Client: The target is a bacterial GAF domain-containing protein: MTNDEKLNEFLDGVEGDSFREQCESMCGALREWSPHYDWVGFYWLKTDHLTLGAWSGEQATEHTRIPVSEGICGAAIREGKTVIVDDVQKDDRYLACFLSTRAEIVVPIFDKKNRLIGEIDIDSKQAGAFTDEDRQFLEALAKHVGSLKSGKA

The starting nanobody is: QVQLVESGGGLVQPGGSLRLSCAASGFTFSTLLMGWFRQDPGKEREFVAALSSSGSSAAYADSVKGRFTISRDNAKNTLYLQMNNPKPEDTAVYYCARGDVGKDEDYAYLRIYWGQGTQVTVSS

Predicted starting complex, target first:
Amino acid sequence: MTNDEKLNEFLDGVEGDSFREQCESMCGALREWSPHYDWVGFYWLKTDHLTLGAWSGEQATEHTRIPVSEGICGAAIREGKTVIVDDVQKDDRYLACFLSTRAEIVVPIFDKKNRLIGEIDIDSKQAGAFTDEDRQFLEALAKHVGSLKSGKA
Amino acid sequence: QVQLVESGGGLVQPGGSLRLSCAASGFTFSTLLMGWFRQDPGKEREFVAALSSSGSSAAYADSVKGRFTISRDNAKNTLYLQMNNPKPEDTAVYYCARGDVGKDEDYAYLRIYWGQGTQVTVSS
């Protein structure tokens, strides 16, 4: 199955009338599609921090506002690209949210004009959980989400 | 009007050192992203280093950790990159960058102001 076909199948399952509801549906669906995705959330850019939007996981995170100077989330904003950490216990950027987290992927979201507006953040209990295949799919999803937010469906 | 003017580039031998400067004007020198990026011809711009508004928190690309140091002088509105022990792989155009937040209707986006760049060539 190509990445385009996989993305279309994923999006066909997304429900909700509002952008927030659709993002909540996406977070849940990502965890169903990929058992290693233990927590999924969307963060949206503010002045100098990221604010948590929709999410899915066993526990709420306490990191509902993350300064762009901190964490792996901040690193993705500063670098303007996806950041994969195979083992967060060995990464000094990691903001400890869940004791069980071992890996993290953070994927920036760009709008239709290719401007950075937020990110998808995913935690896993398994070290090395995120592959290049995960990166490619999530980057395609992030592009779709950025277009939705620009269009305000 | 925001202006970022890089200087200090040039030819350097491996194991030497070079200090880049970025003079900022037309804006309050701080609040979001200040950093250095670099770009080889035909490639995407790559992150090098970033520094918080106070100068107390720095981040570096893995490829330059331990060799490059970012700093700032808020009194002079100047950002610096000290390049110690440069390698041929560090050859690139180096850009000073300032992040700011723009708004489009109901959402914010990251807006980057770039300098013109300064060429660093590491030869051997």
């Amino acid at each position: 199955m190509t990445n385009d076909e996989k993305l279309n199948e994923f999006l066909d399952g997304v429900e909700g009338d509002s952008f927030r509801e659709q993002c909540e549906s996406m977070c849940g669906a990502l965890r169903e599609w990929s058992p290693h995705y233990d927590w999924v959330g969307f963060y949206w850019l503010k002045t100098d921090h990221l604010t948590l939007g929709a999410w899915s996981g066993e526990q709420a995170t306490e990191h509902t506002r993350i300064p762009v100077s901190e964490g792996i989330c901040g690193a993705a904003i500063r670098e303007g690209k996806t950041v994969i950490v195979d083992d967060v216990q060995k990464d000094d950027r990691y903001l400890a949210c869940f004791l069980s987290t071992r890996a993290e992927i953070v994927v920036p979201i760009f709008d239709k004009k290719n401007r950075l507006i937020g990110e998808i953040d995913i935690d896993s209990k398994q070290a090395g959980a995120f592959t290049d295949e995960d990166r490619q799919f999530l980057e395609a999803l992030a592009k779709h989400v950025g277009s939705l937010k620009s269009g305000k469906a | 009007q925001v202006q970022l003017v890089e200087s200090g580039g040039g030819l350097v031998q491996p194991g030497g050192s070079l200090r880049l400067s970025c003079a900022a004007s037309g804006f309050t020198f701080s609040t979001l992203l200040m950093g250095w990026f670099r770009q080889d011809p035909g490639k995407e711009r790559e992150f090098v280093a970033a520094l918080s508004s106070s100068g107390s928190s720095a981040a570096y690309a893995d490829s330059v950790k331990g060799r490059f140091t970012i700093s700032r002088d808020n009194a002079k509105n100047t950002l610096y990159l000290q390049m110690n022990n440069p390698k041929p792989e560090d050859t690139a155009v180096y850009y000073c960058a300032r992040g700011d937040v723009g708004k489009d209707e109901d959402y914010a986006y990251l807006r980057i102001y770039w300098g013109q760049g300064t060429q660093v060539t590491v030869s051997s």

Consultant: Every structure and effect discussed here is computed, not measured.

Client: Numbering sequentially along each chain, the first design is L32I/A50S, in CDR1 and CDR2. Does it leave binding intact?

Consultant: The starting nanobody has no reliable pose, so neither old residue has known contacts. No, the pair is predicted to impair binding. The pose stays uncertain, leaving the cause unclear.

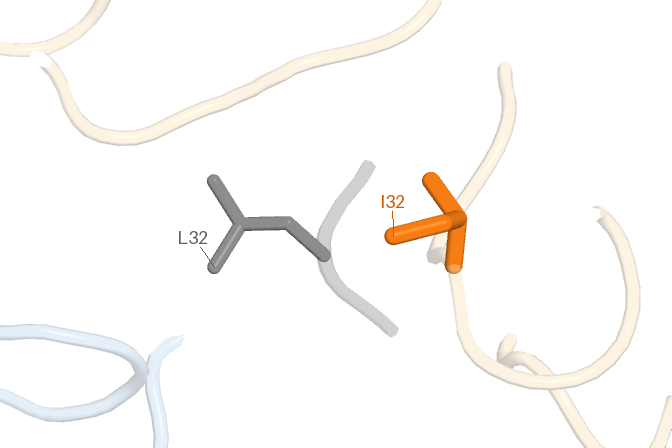
L32I, with the old binder overlaid on the new pose and no target residue near enough to draw; close-ups show old side chains gray, new ones orange and target residues blue. Dashes in these pictures mark polar contacts in a single prediction; the description keeps to bonds found in a majority of the models.

Client: Will Y107R, in CDR3, let the binder engage the target more strongly?

Consultant: Tyr107 has no dependable contacts yet either. No, predicted binding is weaker. A flexible cation replaces an aromatic ring, but without a settled pose no contact explains the drop.

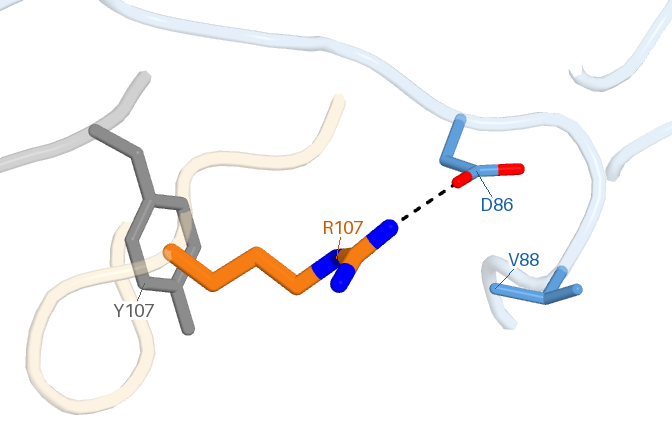
Y107R, with the old binder overlaid on the new pose, and target Asp86 and Val88.

Client: Does A108W, next door, make a better binder than the parent sequence?

Consultant: Ala108 likewise has no assignable partners. Yes, the design is predicted to bind far better, and it becomes the parent sequence. A confident pose appears, with Trp108 against target Leu45, Lys46 and Thr47, where a strand runs into a loop. The broad indole probably anchors CDR3 by covering surface that a methyl cannot reach.

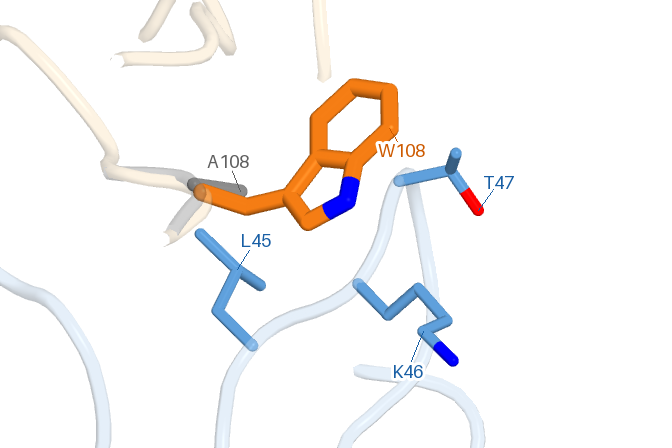
A108W with target Leu45, Lys46 and Thr47.

Client: Can I order Y107L/L110F without worrying about losing binding?

Consultant: In CDR3, Tyr107 now hydrogen-bonds to target Asp111 and Arg115 and rests against Asp111, Ile117, Lys149 and Ser150. Leu110 forms a backbone hydrogen bond with target Leu116. No, predicted binding falls sharply, and the pose becomes unreliable. Leucine lacks tyrosine's hydroxyl and phenylalanine may crowd the backbone pairing, but either could be responsible.

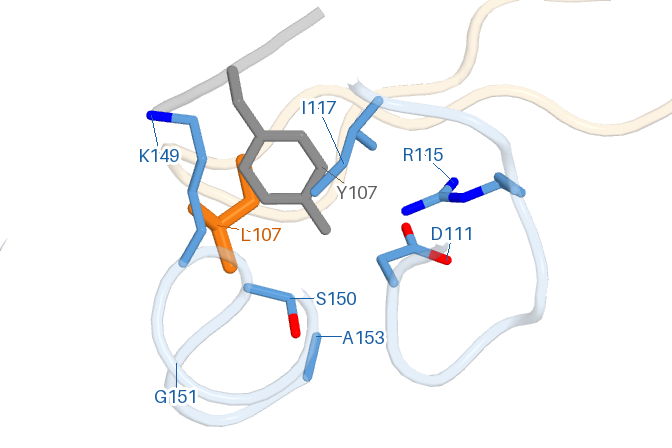
Y107L, overlaid on the earlier pose, with target residues including Asp111, Arg115, Ile117 and Lys149.

Client: Does S57Q/L110D make the binder less effective?

Consultant: Ser57 in CDR2 only grazes target Ser69, while Leu110 pairs with the Leu116 backbone. Yes, it is predicted to be much less effective, with no trustworthy pose. A carboxylate beside a hydrophobic strand residue is plausibly costly, though Gln57 may contribute.

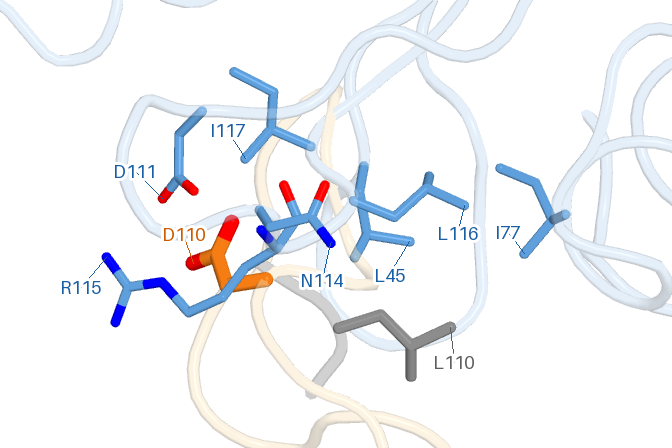
L110D, overlaid on the earlier pose, with target residues including Leu45, Ile77 and Leu116.

Client: True or false: A59D strengthens binding.

Consultant: Ala59 in CDR2 sits against Arg78 on a target helix. False; predicted binding is much weaker, and the pose is no longer dependable. Although an acid might seem to suit arginine, this spot may have room only for a small, nonpolar group.

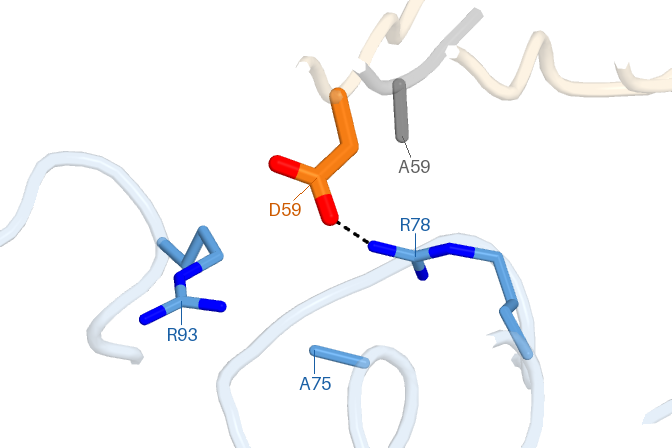
A59D with target Ala75, Arg78 and Arg93.

Client: Does G99Y/D104E, both in CDR3, leave binding intact?

Consultant: Gly99 makes no consistent contact, and Asp104 forms a salt bridge with target Arg115. Yes, and predicted binding improves greatly, making this the parent sequence. Tyr99 lies against target Arg78 and hydrogen-bonds to its backbone, while Glu104 keeps the salt bridge. Binder Lys65 gains a salt bridge to target Asp92, and Leu110 settles against target Ile77 and Leu116, although binder Leu32 leaves target Asp48 and Val68. Tyrosine's new contacts offer a likely explanation, but the two mutations are not separated.

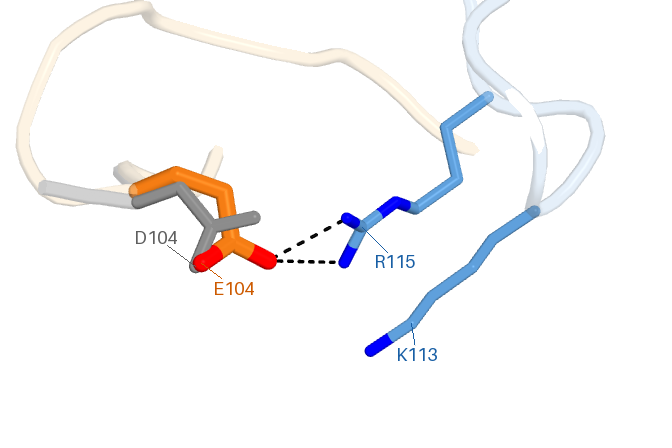
D104E with target Lys113 and Arg115.

Client: Will L110I let the binder engage more strongly?

Consultant: Leu110 touches target Ile77 and Leu116 and holds the backbone bond. Yes, predicted binding is stronger, and this becomes the parent sequence. Ile110 keeps both Leu116 interactions and trades Ile77 for Leu45 and Val68, while binder Ile112 also reaches Leu116. Its β-branched shape probably suits both the strand pairing and this hydrophobic patch.

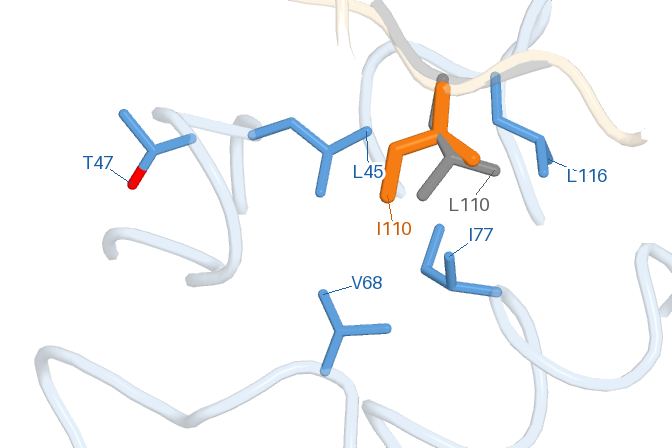
L110I with target Leu45, Thr47, Val68, Ile77 and Leu116.

Client: Is Y99R/Y109W a better binder than the parent sequence?

Consultant: Tyr99 holds target Arg78, and Tyr109, also in CDR3, lies against target Arg115 and hydrogen-bonds to it. No, it is predicted to be far poorer, with no reliable pose. Arg99 could repel Arg78, and Trp109 lacks the hydroxyl, but their effects cannot be told apart.

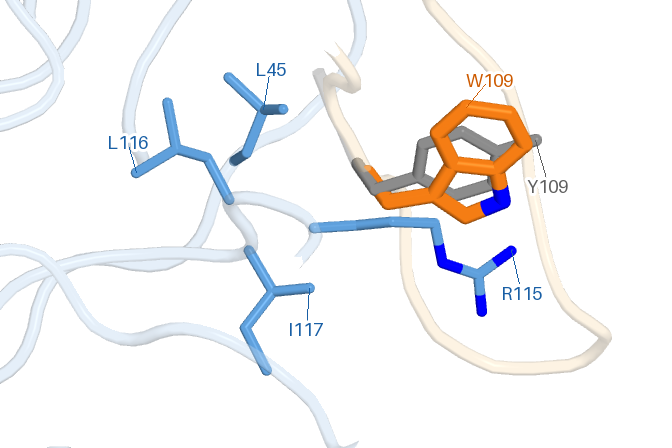
Y109W with target Leu45, Arg115, Leu116 and Ile117.

Client: Can I order Y99D without risking binding?

Consultant: It replaces the tyrosine that covers target Arg78 and bonds to its backbone. No, binding is expected to drop steeply. Asp99 does form a salt bridge with Arg78, but both tyrosine interactions vanish. Binder Ala59, Arg111 and Ile112 also lose their contacts with target Arg78, Arg115 and Leu116, respectively. Charge pairing apparently cannot replace the ring's fit.

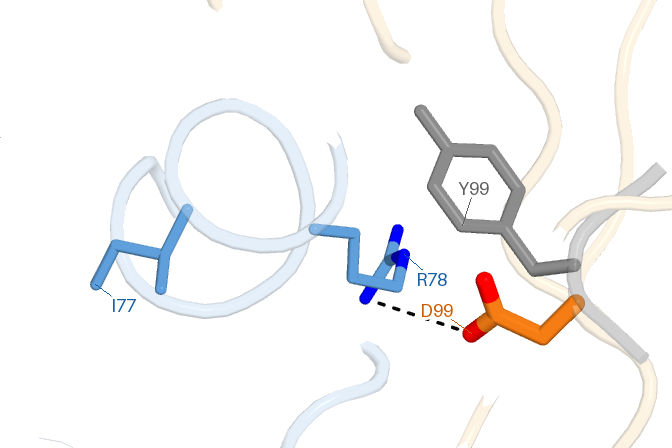
Y99D with target Ile77 and Arg78.

Client: Does Y99M make the binder less effective?

Consultant: Again, tyrosine's packing and hydrogen bond at target Arg78 are at stake. Yes, it is predicted to be less effective. Met99 still touches Arg78 but makes no hydrogen bond. Binder Leu32, Leu33 and Val101 gain contacts, while Arg111 and Ile112 lose theirs. Retained packing may explain why methionine costs less than aspartate.

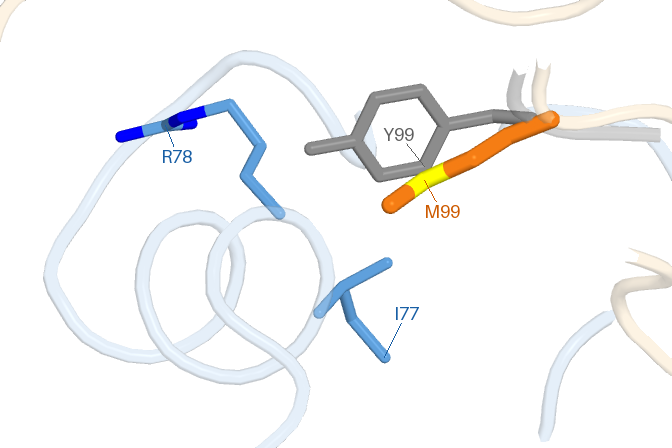
Y99M with target Ile77 and Arg78.

Client: True or false: Y99W/I110A strengthens binding.

Consultant: Tyr99 grips target Arg78, and Ile110 nestles among target Leu45, Val68 and Leu116. False; predicted binding is far weaker. Trp99 touches Arg78 without the hydrogen bond, and Ala110 keeps only its backbone bond. Both losses may matter.

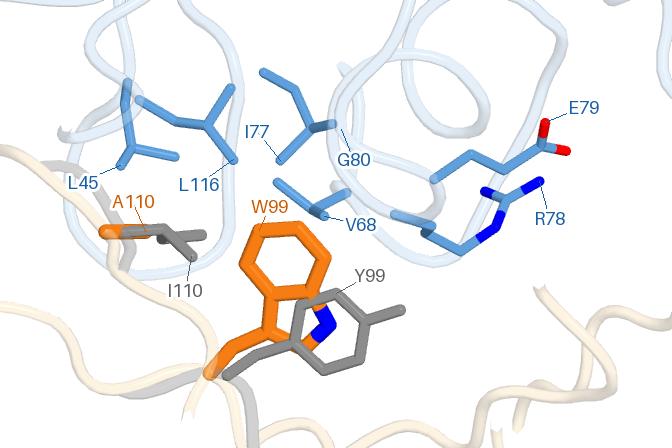
Y99W/I110A with target residues including Leu45, Val68, Arg78 and Leu116.

Client: Does Y99T/R111K leave binding intact?

Consultant: Besides Tyr99 on target Arg78, this changes binder Arg111 in CDR3, which leans on target Arg115. No, predicted binding is badly impaired. Neither new residue keeps a consistent contact, and binder Ile112 leaves target Leu116, though Leu32 regains target Asp48. Threonine is probably too short and lysine lacks arginine's flat face, but their shares are unknown.

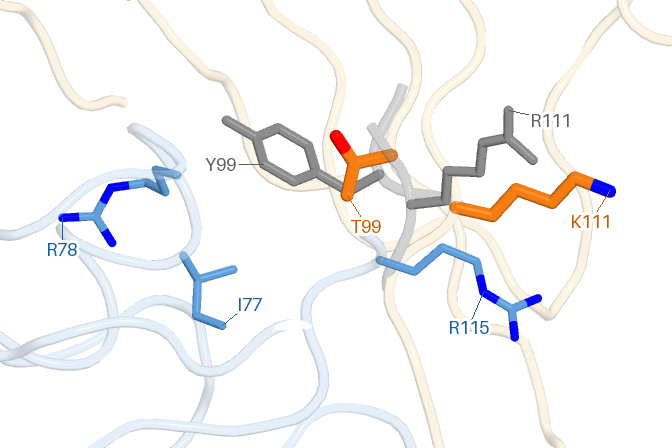
Y99T/R111K with target Ile77, Arg78 and Arg115.

Client: Will S52T/Y107N let the binder engage more strongly?

Consultant: Ser52 in CDR2 just brushes target Ser69. Tyr107 hydrogen-bonds to target Asp111 and contacts it along with Ile117, Lys149 and Ser150. No, predicted engagement is weaker. Thr52 remains marginal, and Asn107 offers only a hydrogen bond to Lys149. Binder Tyr109 loses its hydrogen bond to target Arg115, while Glu104 gains a salt bridge to target Lys113. Losing the ring's packing is the likelier cause, though it is not isolated.

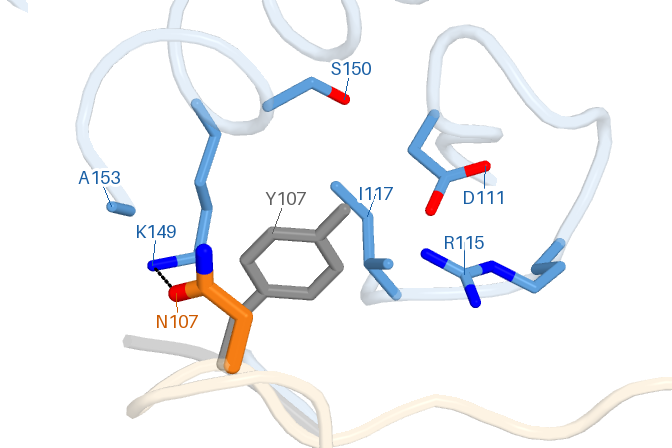
Y107N with target residues including Asp111, Ile117, Lys149 and Ser150.

Client: Is I110A alone better than the parent sequence?

Consultant: Ile110 packs against target Leu45, Val68 and Leu116, besides making its backbone bond. No, it is predicted to be poorer. Ala110 preserves the bond but loses the packing, so the side chain appears to matter itself. The drop is smaller than with Y99W/I110A, suggesting that Trp99 adds its own cost there.

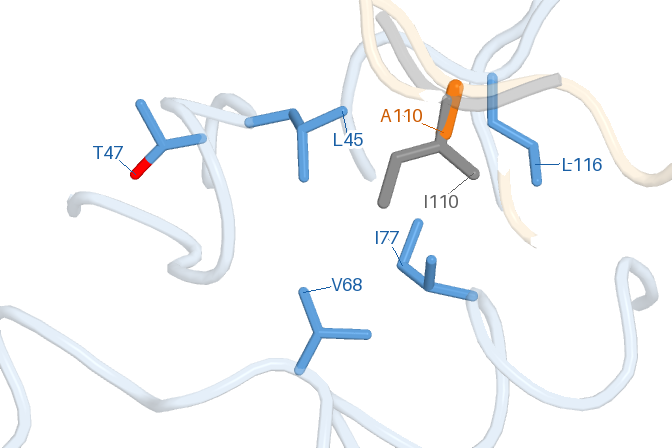
I110A with target Leu45, Thr47, Val68, Ile77 and Leu116.

Client: Which design is best overall?

Consultant: G99Y/D104E/A108W/L110I, which has a confident modelled interface and is predicted to bind far better than the start: QVQLVESGGGLVQPGGSLRLSCAASGFTFSTLLMGWFRQDPGKEREFVAALSSSGSSAAYADSVKGRFTISRDNAKNTLYLQMNNPKPEDTAVYYCARYDVGKEEDYWYIRIYWGQGTQVTVSS

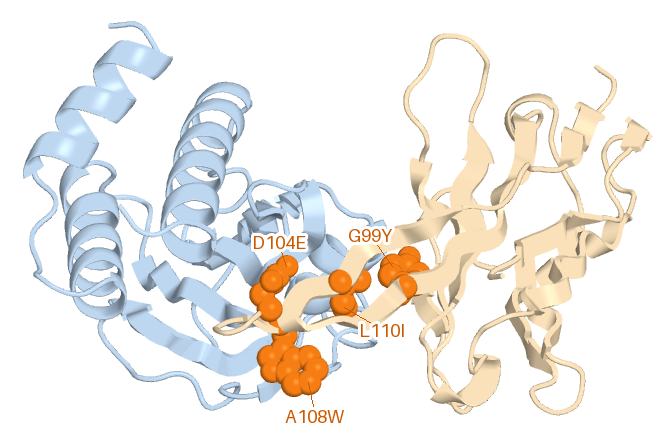
The final complex, with the target pale blue, the binder pale orange and side chains that differ from the start as orange spheres.

Client: What does this target want from a binder?

Consultant: The predictions favor an interface carried mainly by CDR3. It needs a large aromatic, Trp108, over target Leu45 to Thr47, and a branched hydrophobe, Ile110, against Leu45, Val68 and Leu116, with its backbone paired to Leu116. Target Arg78 prefers Tyr99's combination of packing and hydrogen bonding, supported by binder Phe47, Ala50 and Ala59. Binder Glu104, Tyr109 and Arg111 surround target Arg115, and Tyr107 spans target Asp111, Ile117, Lys149 and Ser150, although these positions are less cleanly tested.

The predictions argue against aspartate at binder position 59 or 99 despite the nearby arginine, against trimming Ile110, and against replacing Tyr99 or Tyr107.